Designing a Minibinder Against Osmotically-Inducible Lipoprotein E

The surface covered here is rich in aromatic rings, with a few charged and polar groups among them. It belongs to osmotically-inducible lipoprotein E from Enterobacterales, and the binder is a 74-residue helical minibinder. Every structure and every outcome below comes from a prediction model; none has been measured in an assay.

Target sequence: MRYTPFIIVPLLSACSFSFMKFDNDPLVQATYATNATKSSVIAAGGKPDSEMNVPEINGTCINYTLKKDAETMPFYVAFDENGNRKHYGYISCQQARAKGVFSQ
Starting binder sequence: DELEREVRRYIDLLKEAARKGKDKAEEERIVRIVARDLPSKARSERGKKILREALKDEELPPRYKSFLTYLLAQ

Modelled complex:
Amino acid sequence: MRYTPFIIVPLLSACSFSFMKFDNDPLVQATYATNATKSSVIAAGGKPDSEMNVPEINGTCINYTLKKDAETMPFYVAFDENGNRKHYGYISCQQARAKGVFSQ
Amino acid sequence: DELEREVRRYIDLLKEAARKGKDKAEEERIVRIVARDLPSKARSERGKKILREALKDEELPPRYKSFLTYLLAQ
Repeated sequence: MRYTPFIIVPLLSACSFSFMKFDNDPLVQATYATNATKSSVIAAGGKPDSEMNVPEINGTCINYTLKKDAETMPFYVAFDENGNRKHYGYISCQQARAKGVFSQ
Repeated sequence: DELEREVRRYIDLLKEAARKGKDKAEEERIVRIVARDLPSKARSERGKKILREALKDEELPPRYKSFLTYLLAQ
């Protein structure tokens, strides 16, 4: 394509989110498993886009970009020091920290 | 107060939708109502406080926690 697709991210951020569309993503399903771990999540989703430390839980947080039907969505997963999944959602690790998710 | 009760009511609707999980059409109907109405009520810091509490609630299925986390960023 000679032209970059129109930037629609700002239009999607407020009005048209459907959180059910990503439920079947293998990374998302692996994250939701009762005993999800960092190793099992990475096995399902592959190499994360980035990782950061989460001192609040003595752990780490990994970022993914989900893709479906030409749409993208951030998805983060946070783990404690033993690699057990603690937090996740349709935002980045950095947004989760900024919005107080880790300040438990 | 009234705002917090409304936000909690929508959280309770999501828990109800999860308990009726054999009927995907009914789940989608409830989810659509919540997705329509909850965002405006959860935009304030008081509403977001309730969302953060719900993220710690073990009765709430993970898929709904992912949605509530998205709302925190709005």

On the target, helices supply F19, M20, D23, Y32 and K99, strands supply F75, Y76, Y88 and G89, and loops supply Y90, I91 and Q104. Most of the binder's contacts come from its helix 4. There P62 rests on target Y32 and Y88, R63 on D23 and Y32, F67 on F17 and F19, T69 on G89 and I91, Y70 on Y90, and L72 on K99. S66 hydrogen-bonds to Y32 and pairs backbone to backbone with Y90. From helix 2, V31 touches M20. From helix 3, R52 bonds to the backbone of K99, K56 lies on Q104, and K48 sits near the like-charged K99. This starting design is the first reference.

1. The first candidate carries P62D, in helix 4. With it, the binder forms a predicted interaction with the target that is far weaker than the reference's, so the reference stays. P62 rests on target Y32 and Y88, whereas the model finds no dependable placement for D62. A likely reason is the loss of proline's compact, nonpolar ring between two tyrosines.

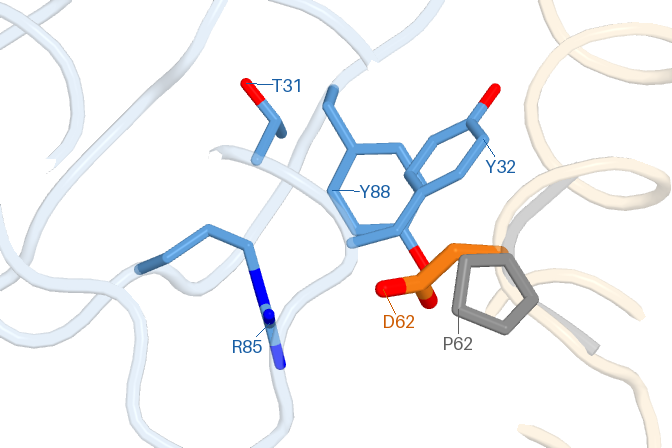
Close-up of P62D laid onto the earlier design's pose, with the old side chain gray, the new one orange and target residues T31, Y32, R85 and Y88 blue. Throughout, dashed lines are the polar contacts of just the one model drawn; the description keeps to bonds found in a majority of the models.

2. The R63Y + F67L candidate is built from the same reference. Toward the target, it is predicted to be the weaker binder, and it is set aside. Y63 keeps the contact with target Y32 but loses the one with D23; L67 keeps F19 but loses F17. Both substitutions shed contact, and this candidate alone cannot divide the blame between them.

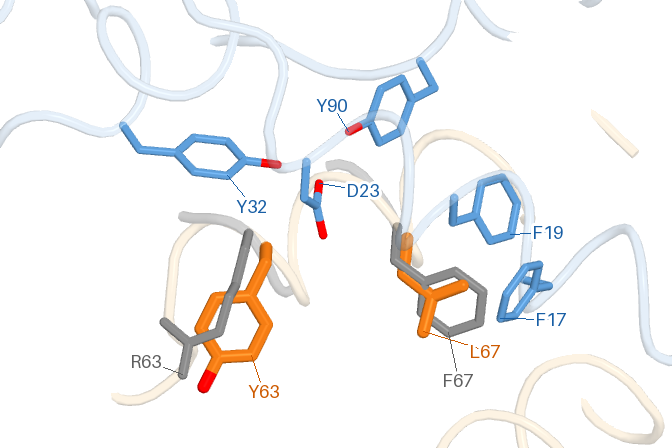
Close-up of R63Y + F67L, with target residues F17, F19, D23, Y32 and Y90.

3. The binder with Y70F, toward the end of helix 4, is predicted to match the reference, which is retained. Y70 lies on target Y90; F70 only grazes Y90 and I91. The substitution removes a hydroxyl and keeps the ring, so the hydroxyl probably contributes little here.

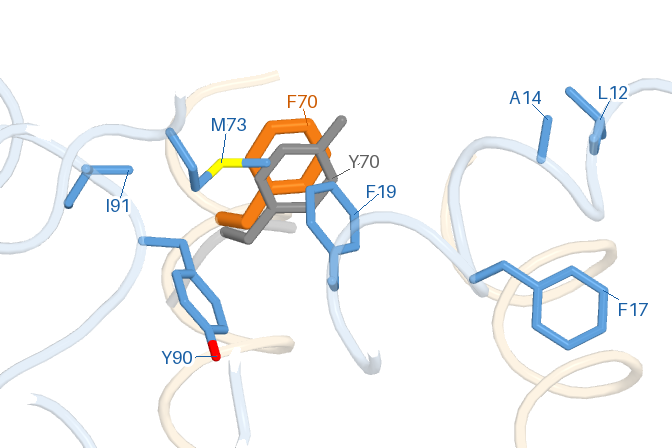
Close-up of Y70F, with target residues L12, A14, F17, F19, M73, Y90 and I91.

4. Candidate record: L72Y, in helix 4. Predicted standing against the reference: outperforms it, and so becomes the new reference. L72 lies on target K99. Y72 keeps that contact, reaches V101, and adds a side-chain hydrogen bond to the backbone of K99. Elsewhere E27 now meets M20 and A73 meets I91, while R52 loses its bond to K99 and K48 is no longer near that lysine. Tyrosine plausibly helps by pairing a broad ring with a polar group.

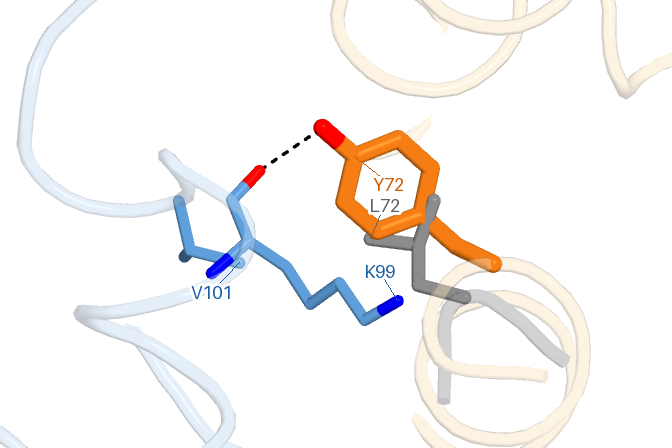
Close-up of L72Y, with target residues K99 and V101.

5. Carrying R63Y alone, the binder forms a predicted interaction with the target that is far weaker than that of the reference, which is kept. Y63 still touches both D23 and Y32, as R63 does, so the list of contacts is unchanged. What disappears is a positive charge beside the target's negative D23, and that is the likeliest cause.

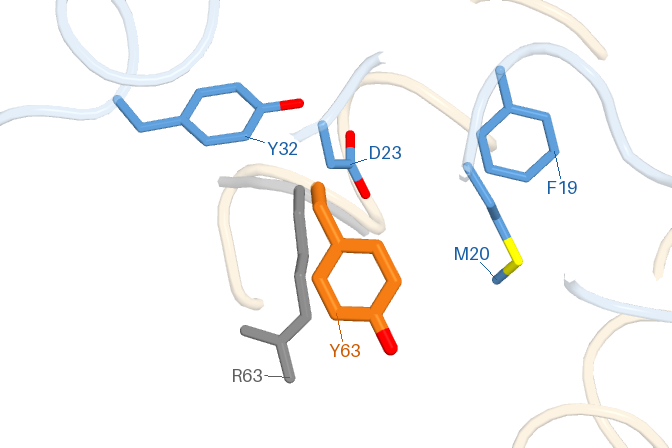
Close-up of R63Y, with target residues F19, M20, D23 and Y32.

6. The K48L + P62E candidate joins a helix 3 substitution to one in helix 4. Toward the target, it is predicted to be much the weaker binder, and the reference does not change. K48 has no steady target contact in the reference, while P62 touches Y32 and Y88. Neither L48 nor E62 settles into a reliable modelled position. Losing the proline may well matter, but the pairing leaves K48L unjudged.

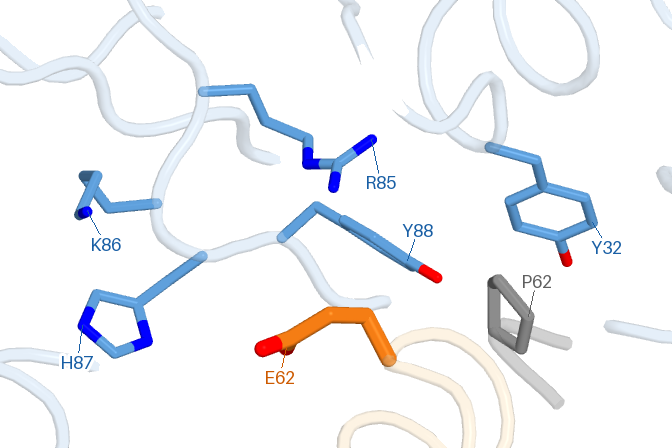
Close-up of P62E, with target residues Y32, R85, K86, H87 and Y88.

7. The binder with P62K + Y70R is predicted to underperform the reference by a wide margin, and it is dropped. P62 gives up its place on target Y32 and Y88, and Y70 its light touch on Y90 and I91. The model places neither new side chain with confidence. Two positive charges replace a nonpolar ring and an aromatic one, a poor exchange on this aromatic surface, though the two effects cannot be separated.

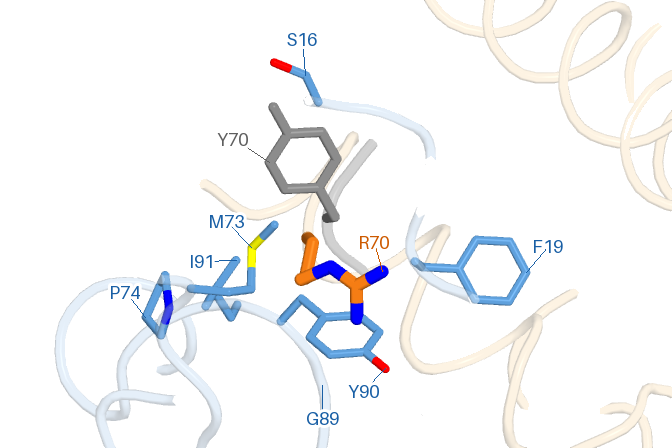
Close-up of Y70R laid onto the earlier design's pose, with target residues S16, F19, M73, P74, G89, Y90 and I91.

8. Candidate record: E28Q, in helix 2. Predicted standing against the reference: matches it, so nothing is carried forward. E28 has no steady contact with the target, while Q28 lies against M20. The new contact brings no predicted gain, perhaps because a polar amide has little to offer a nonpolar methionine.

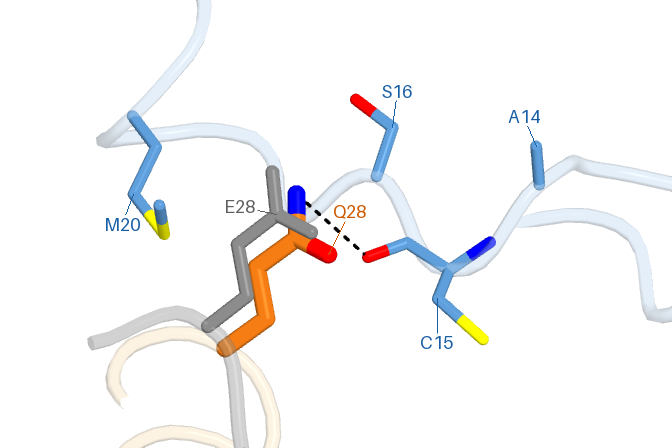
Close-up of E28Q, with target residues A14, C15, S16 and M20.

9. Carrying E27A, also in helix 2, the binder forms a predicted interaction with the target that is as strong as the reference's, and the reference stands. E27 lies on target M20; the much smaller A27 hardly reaches it. Meanwhile Y70 picks up a contact with C15. The E27 contact appears to be worth little.

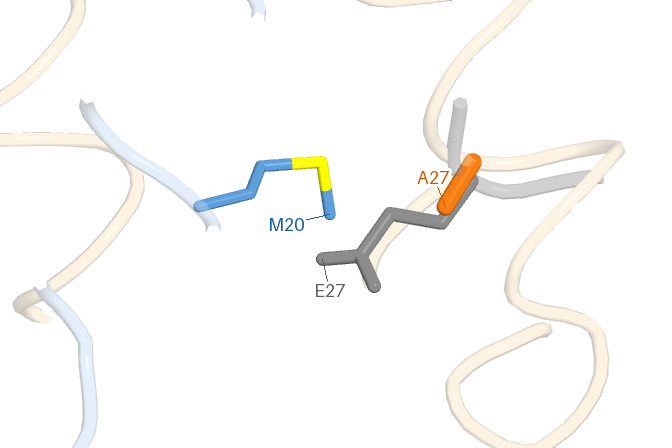
Close-up of E27A, with target residue M20.

10. The Y70S candidate is built from the reference. Toward the target, it is predicted to be far the weaker binder, and it goes no further. S70 grazes Y90 and I91 just as Y70 does, so the direct contacts hardly register the change. Nearby, Y72 trades its side-chain bond to the K99 backbone for a bond from its own backbone to K99, and A73 leaves I91. The loss of a large aromatic ring is the plausible cause, in keeping with the tolerance of phenylalanine here.

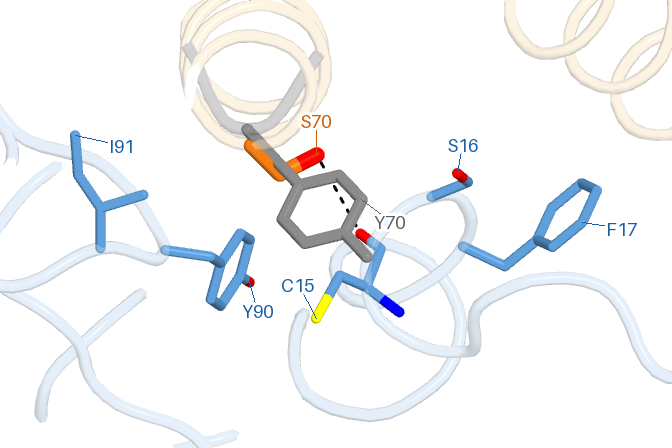
Close-up of Y70S, with target residues C15, S16, F17, Y90 and I91.

11. The binder with Y72R is predicted to underperform the reference, which remains in place. R72 keeps the side-chain hydrogen bond to the backbone of K99 but loses the contacts with the K99 side chain and V101. R52 gains Q104, and K65 loses Y88. Arginine gives up the ring and sets a positive charge near the target's positive K99, which probably costs binding.

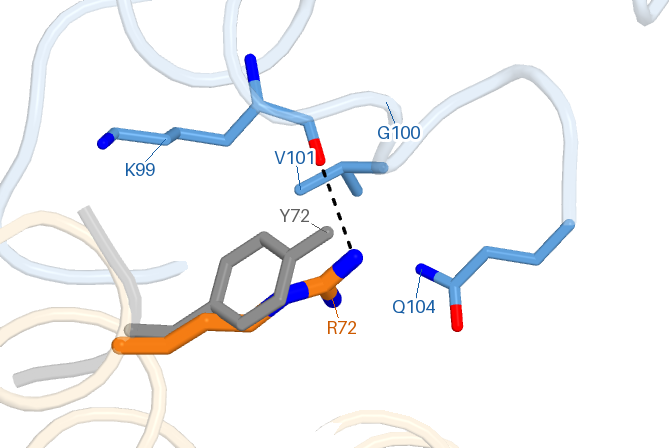
Close-up of Y72R, with target residues K99, G100, V101 and Q104.

12. Candidate record: F67N, in the middle of helix 4. Predicted standing against the reference: matches it, and the reference is unchanged. F67 lies on target F19. N67 touches F17, F19 and Y90, and its side chain hydrogen-bonds to the backbone of F19. In exchange, E27 loses M20, R63 loses D23 and K65 loses Y88. The new polar bond may offset the missing ring.

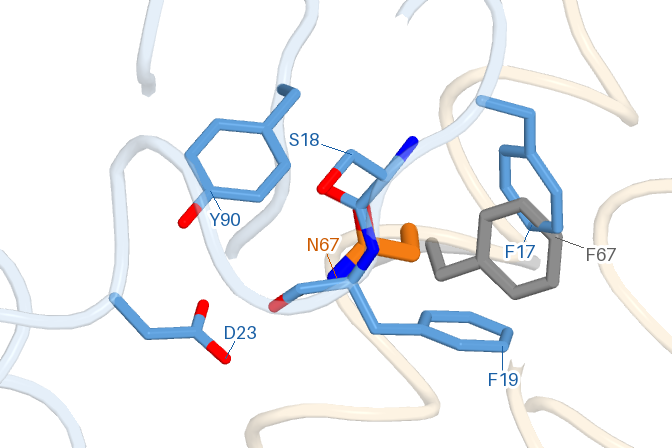
Close-up of F67N, with target residues F17, S18, F19, D23 and Y90.

13. Carrying P62L, the binder forms a predicted interaction with the target that is far weaker than the reference's, so the substitution is not kept. L62 touches Y32 and Y88, exactly as P62 does, and it is nonpolar too. The contacts therefore do not explain the large drop; proline's particular compact shape may be what is missed.

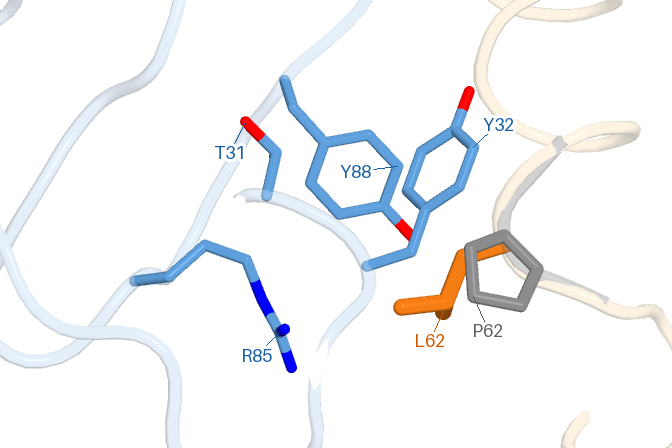
Close-up of P62L, with target residues T31, Y32, R85 and Y88.

14. The F67Y candidate is built from the reference. Toward the target, it is predicted to be the stronger binder, and it takes over as the reference. Y67 holds the same contact with target F19. Elsewhere S66 regains its backbone pairing with Y90, K48 again sits near K99, and both E27–M20 and K65–Y88 are lost. Tyrosine keeps the ring and adds a polar hydroxyl, which may suit a surface of mixed character.

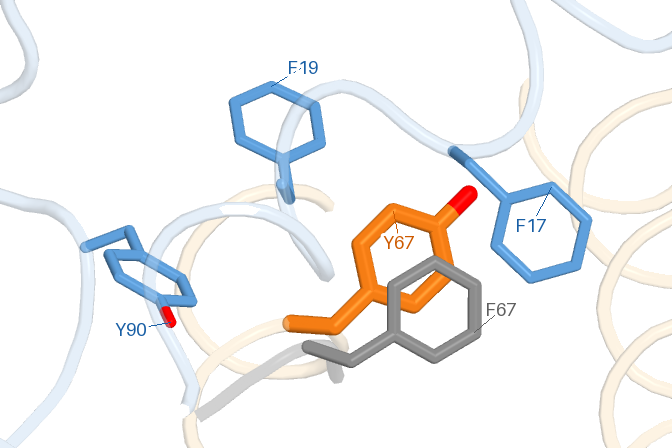
Close-up of F67Y, with target residues F17, F19 and Y90.

15. The binder with A73T, near the end of helix 4, is predicted to underperform the reference, which holds its place. A73 lies on target I91; T73 touches both I91 and K99. At the same time, neighboring Y72 loses its contact with K99. The bulkier side chain may be crowding out the tyrosine.

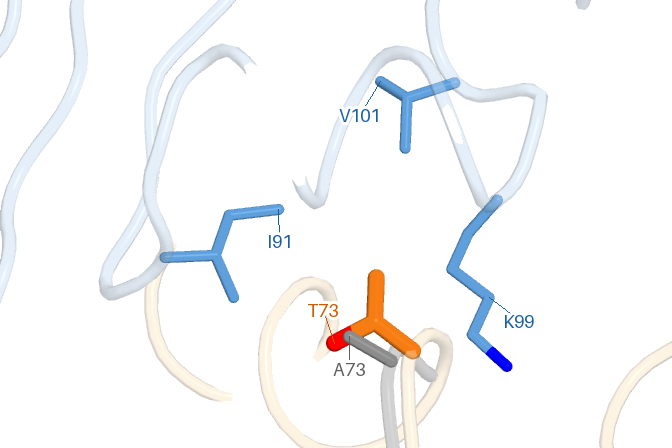
Close-up of A73T, with target residues I91, K99 and V101.

16. Candidate record: K56L, in helix 3. Predicted standing against the reference: matches it, so the reference carries on. K56 only brushes target Q104, and L56 does the same. With so slight a contact, exchanging a charged side chain for a nonpolar one apparently changes little.

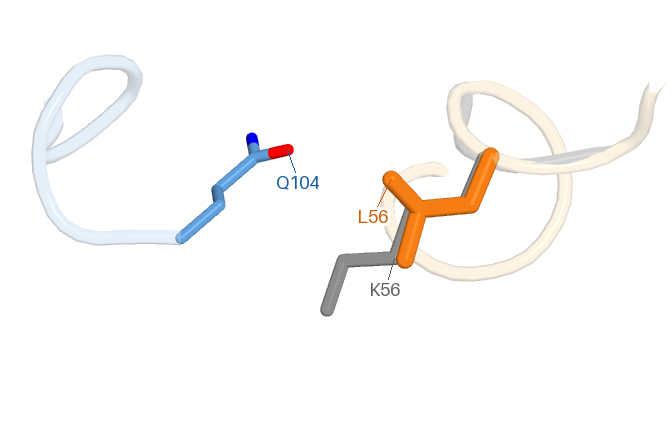
Close-up of K56L, with target residue Q104.

17. Carrying R32N + A73M, the binder forms a predicted interaction with the target that is far weaker than that of the reference, which is kept. N32 stays on F17, as R32 does. M73 touches I91 and K99, while Y72 loses K99 and S66 loses its backbone pairing with Y90. Crowding by the larger M73 would fit, but R32N may share the blame.

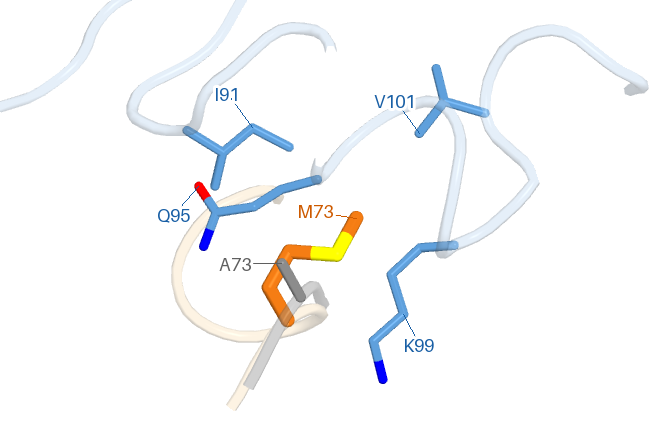
Close-up of A73M, with target residues I91, Q95, K99 and V101.

18. The R32N + P62I candidate is built from the same reference. Toward the target, it is predicted to be much the weaker binder, and it is discarded. N32 gives up F17 for a faint touch on S18. I62 keeps both Y32 and Y88, so contact at that position does not account for the result. Losing proline's shape is again a possible cause, with R32N a second.

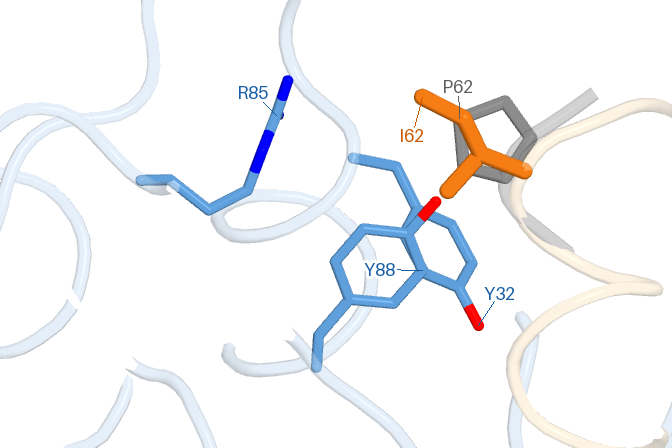
Close-up of P62I, with target residues Y32, R85 and Y88.

19. The binder with E58P + R63K is predicted to outbind the reference, and it becomes the reference in turn. Position 58 lies in the loop before helix 4 and has no steady target contact before or after. K63 touches D23 and Y32, as R63 does, and keeps the positive charge beside D23. The contacts do not show where the gain arises, and the two substitutions share the credit.

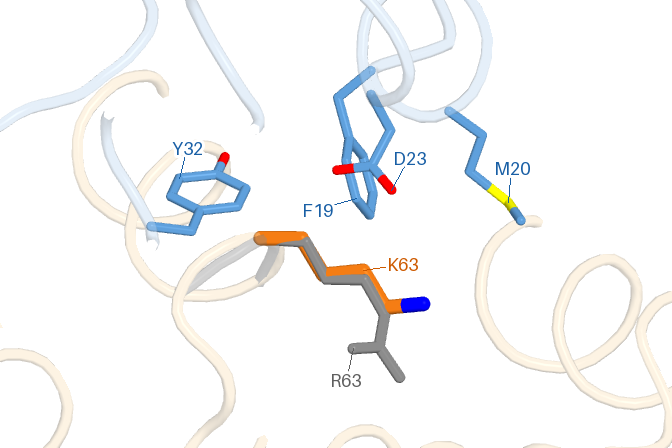
Close-up of R63K, with target residues F19, M20, D23 and Y32.

The last reference is the best design overall. It carries E58P, R63K, F67Y and L72Y, and is predicted to bind far more strongly than the starting design.

Final binder sequence: DELEREVRRYIDLLKEAARKGKDKAEEERIVRIVARDLPSKARSERGKKILREALKDPELPPKYKSYLTYLYAQ

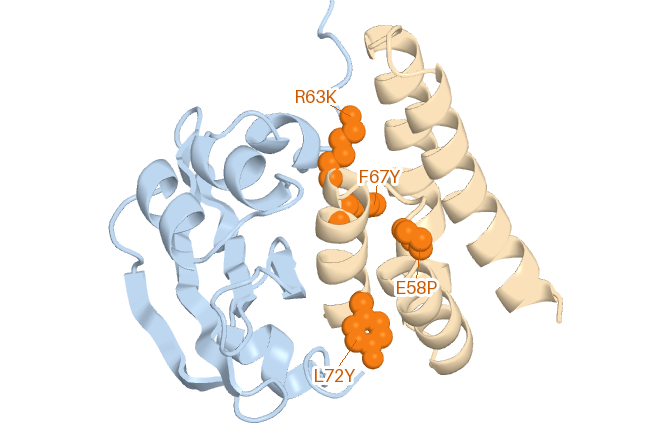
The whole final complex, with the target pale blue, the binder pale orange and the side chains that differ from the start shown as orange spheres.

What this target wants from a binder

The predictions favor a helix 4 that presents a specific side chain at each of several positions. Position 62 should stay proline, against target Y32 and Y88: all five replacements fare far worse, though three came with a second substitution. Position 63 wants a positive charge beside D23. Tyrosine alone fails there, while lysine appears in an improved pair.

Position 67 favors tyrosine over phenylalanine, with asparagine level with phenylalanine. Position 70 seems to need an aromatic ring: phenylalanine matches tyrosine, but serine is far worse. At position 72, near K99, tyrosine is preferred to both leucine and arginine. Position 73 should stay small, since threonine costs binding, and methionine, tested only alongside R32N, does no better. S66 and T69 also make contacts in the final model, but neither was varied.

Positions 27, 28 and 56 tolerate the single changes tried, so they are poor places to look for large gains. The main things to avoid are replacing P62, removing the charge at 63, and adding bulk at 73. A final caution is that a preserved contact does not guarantee preserved binding: L62 and Y63 touch the same target residues as the side chains they replace, yet both are predicted to be far worse.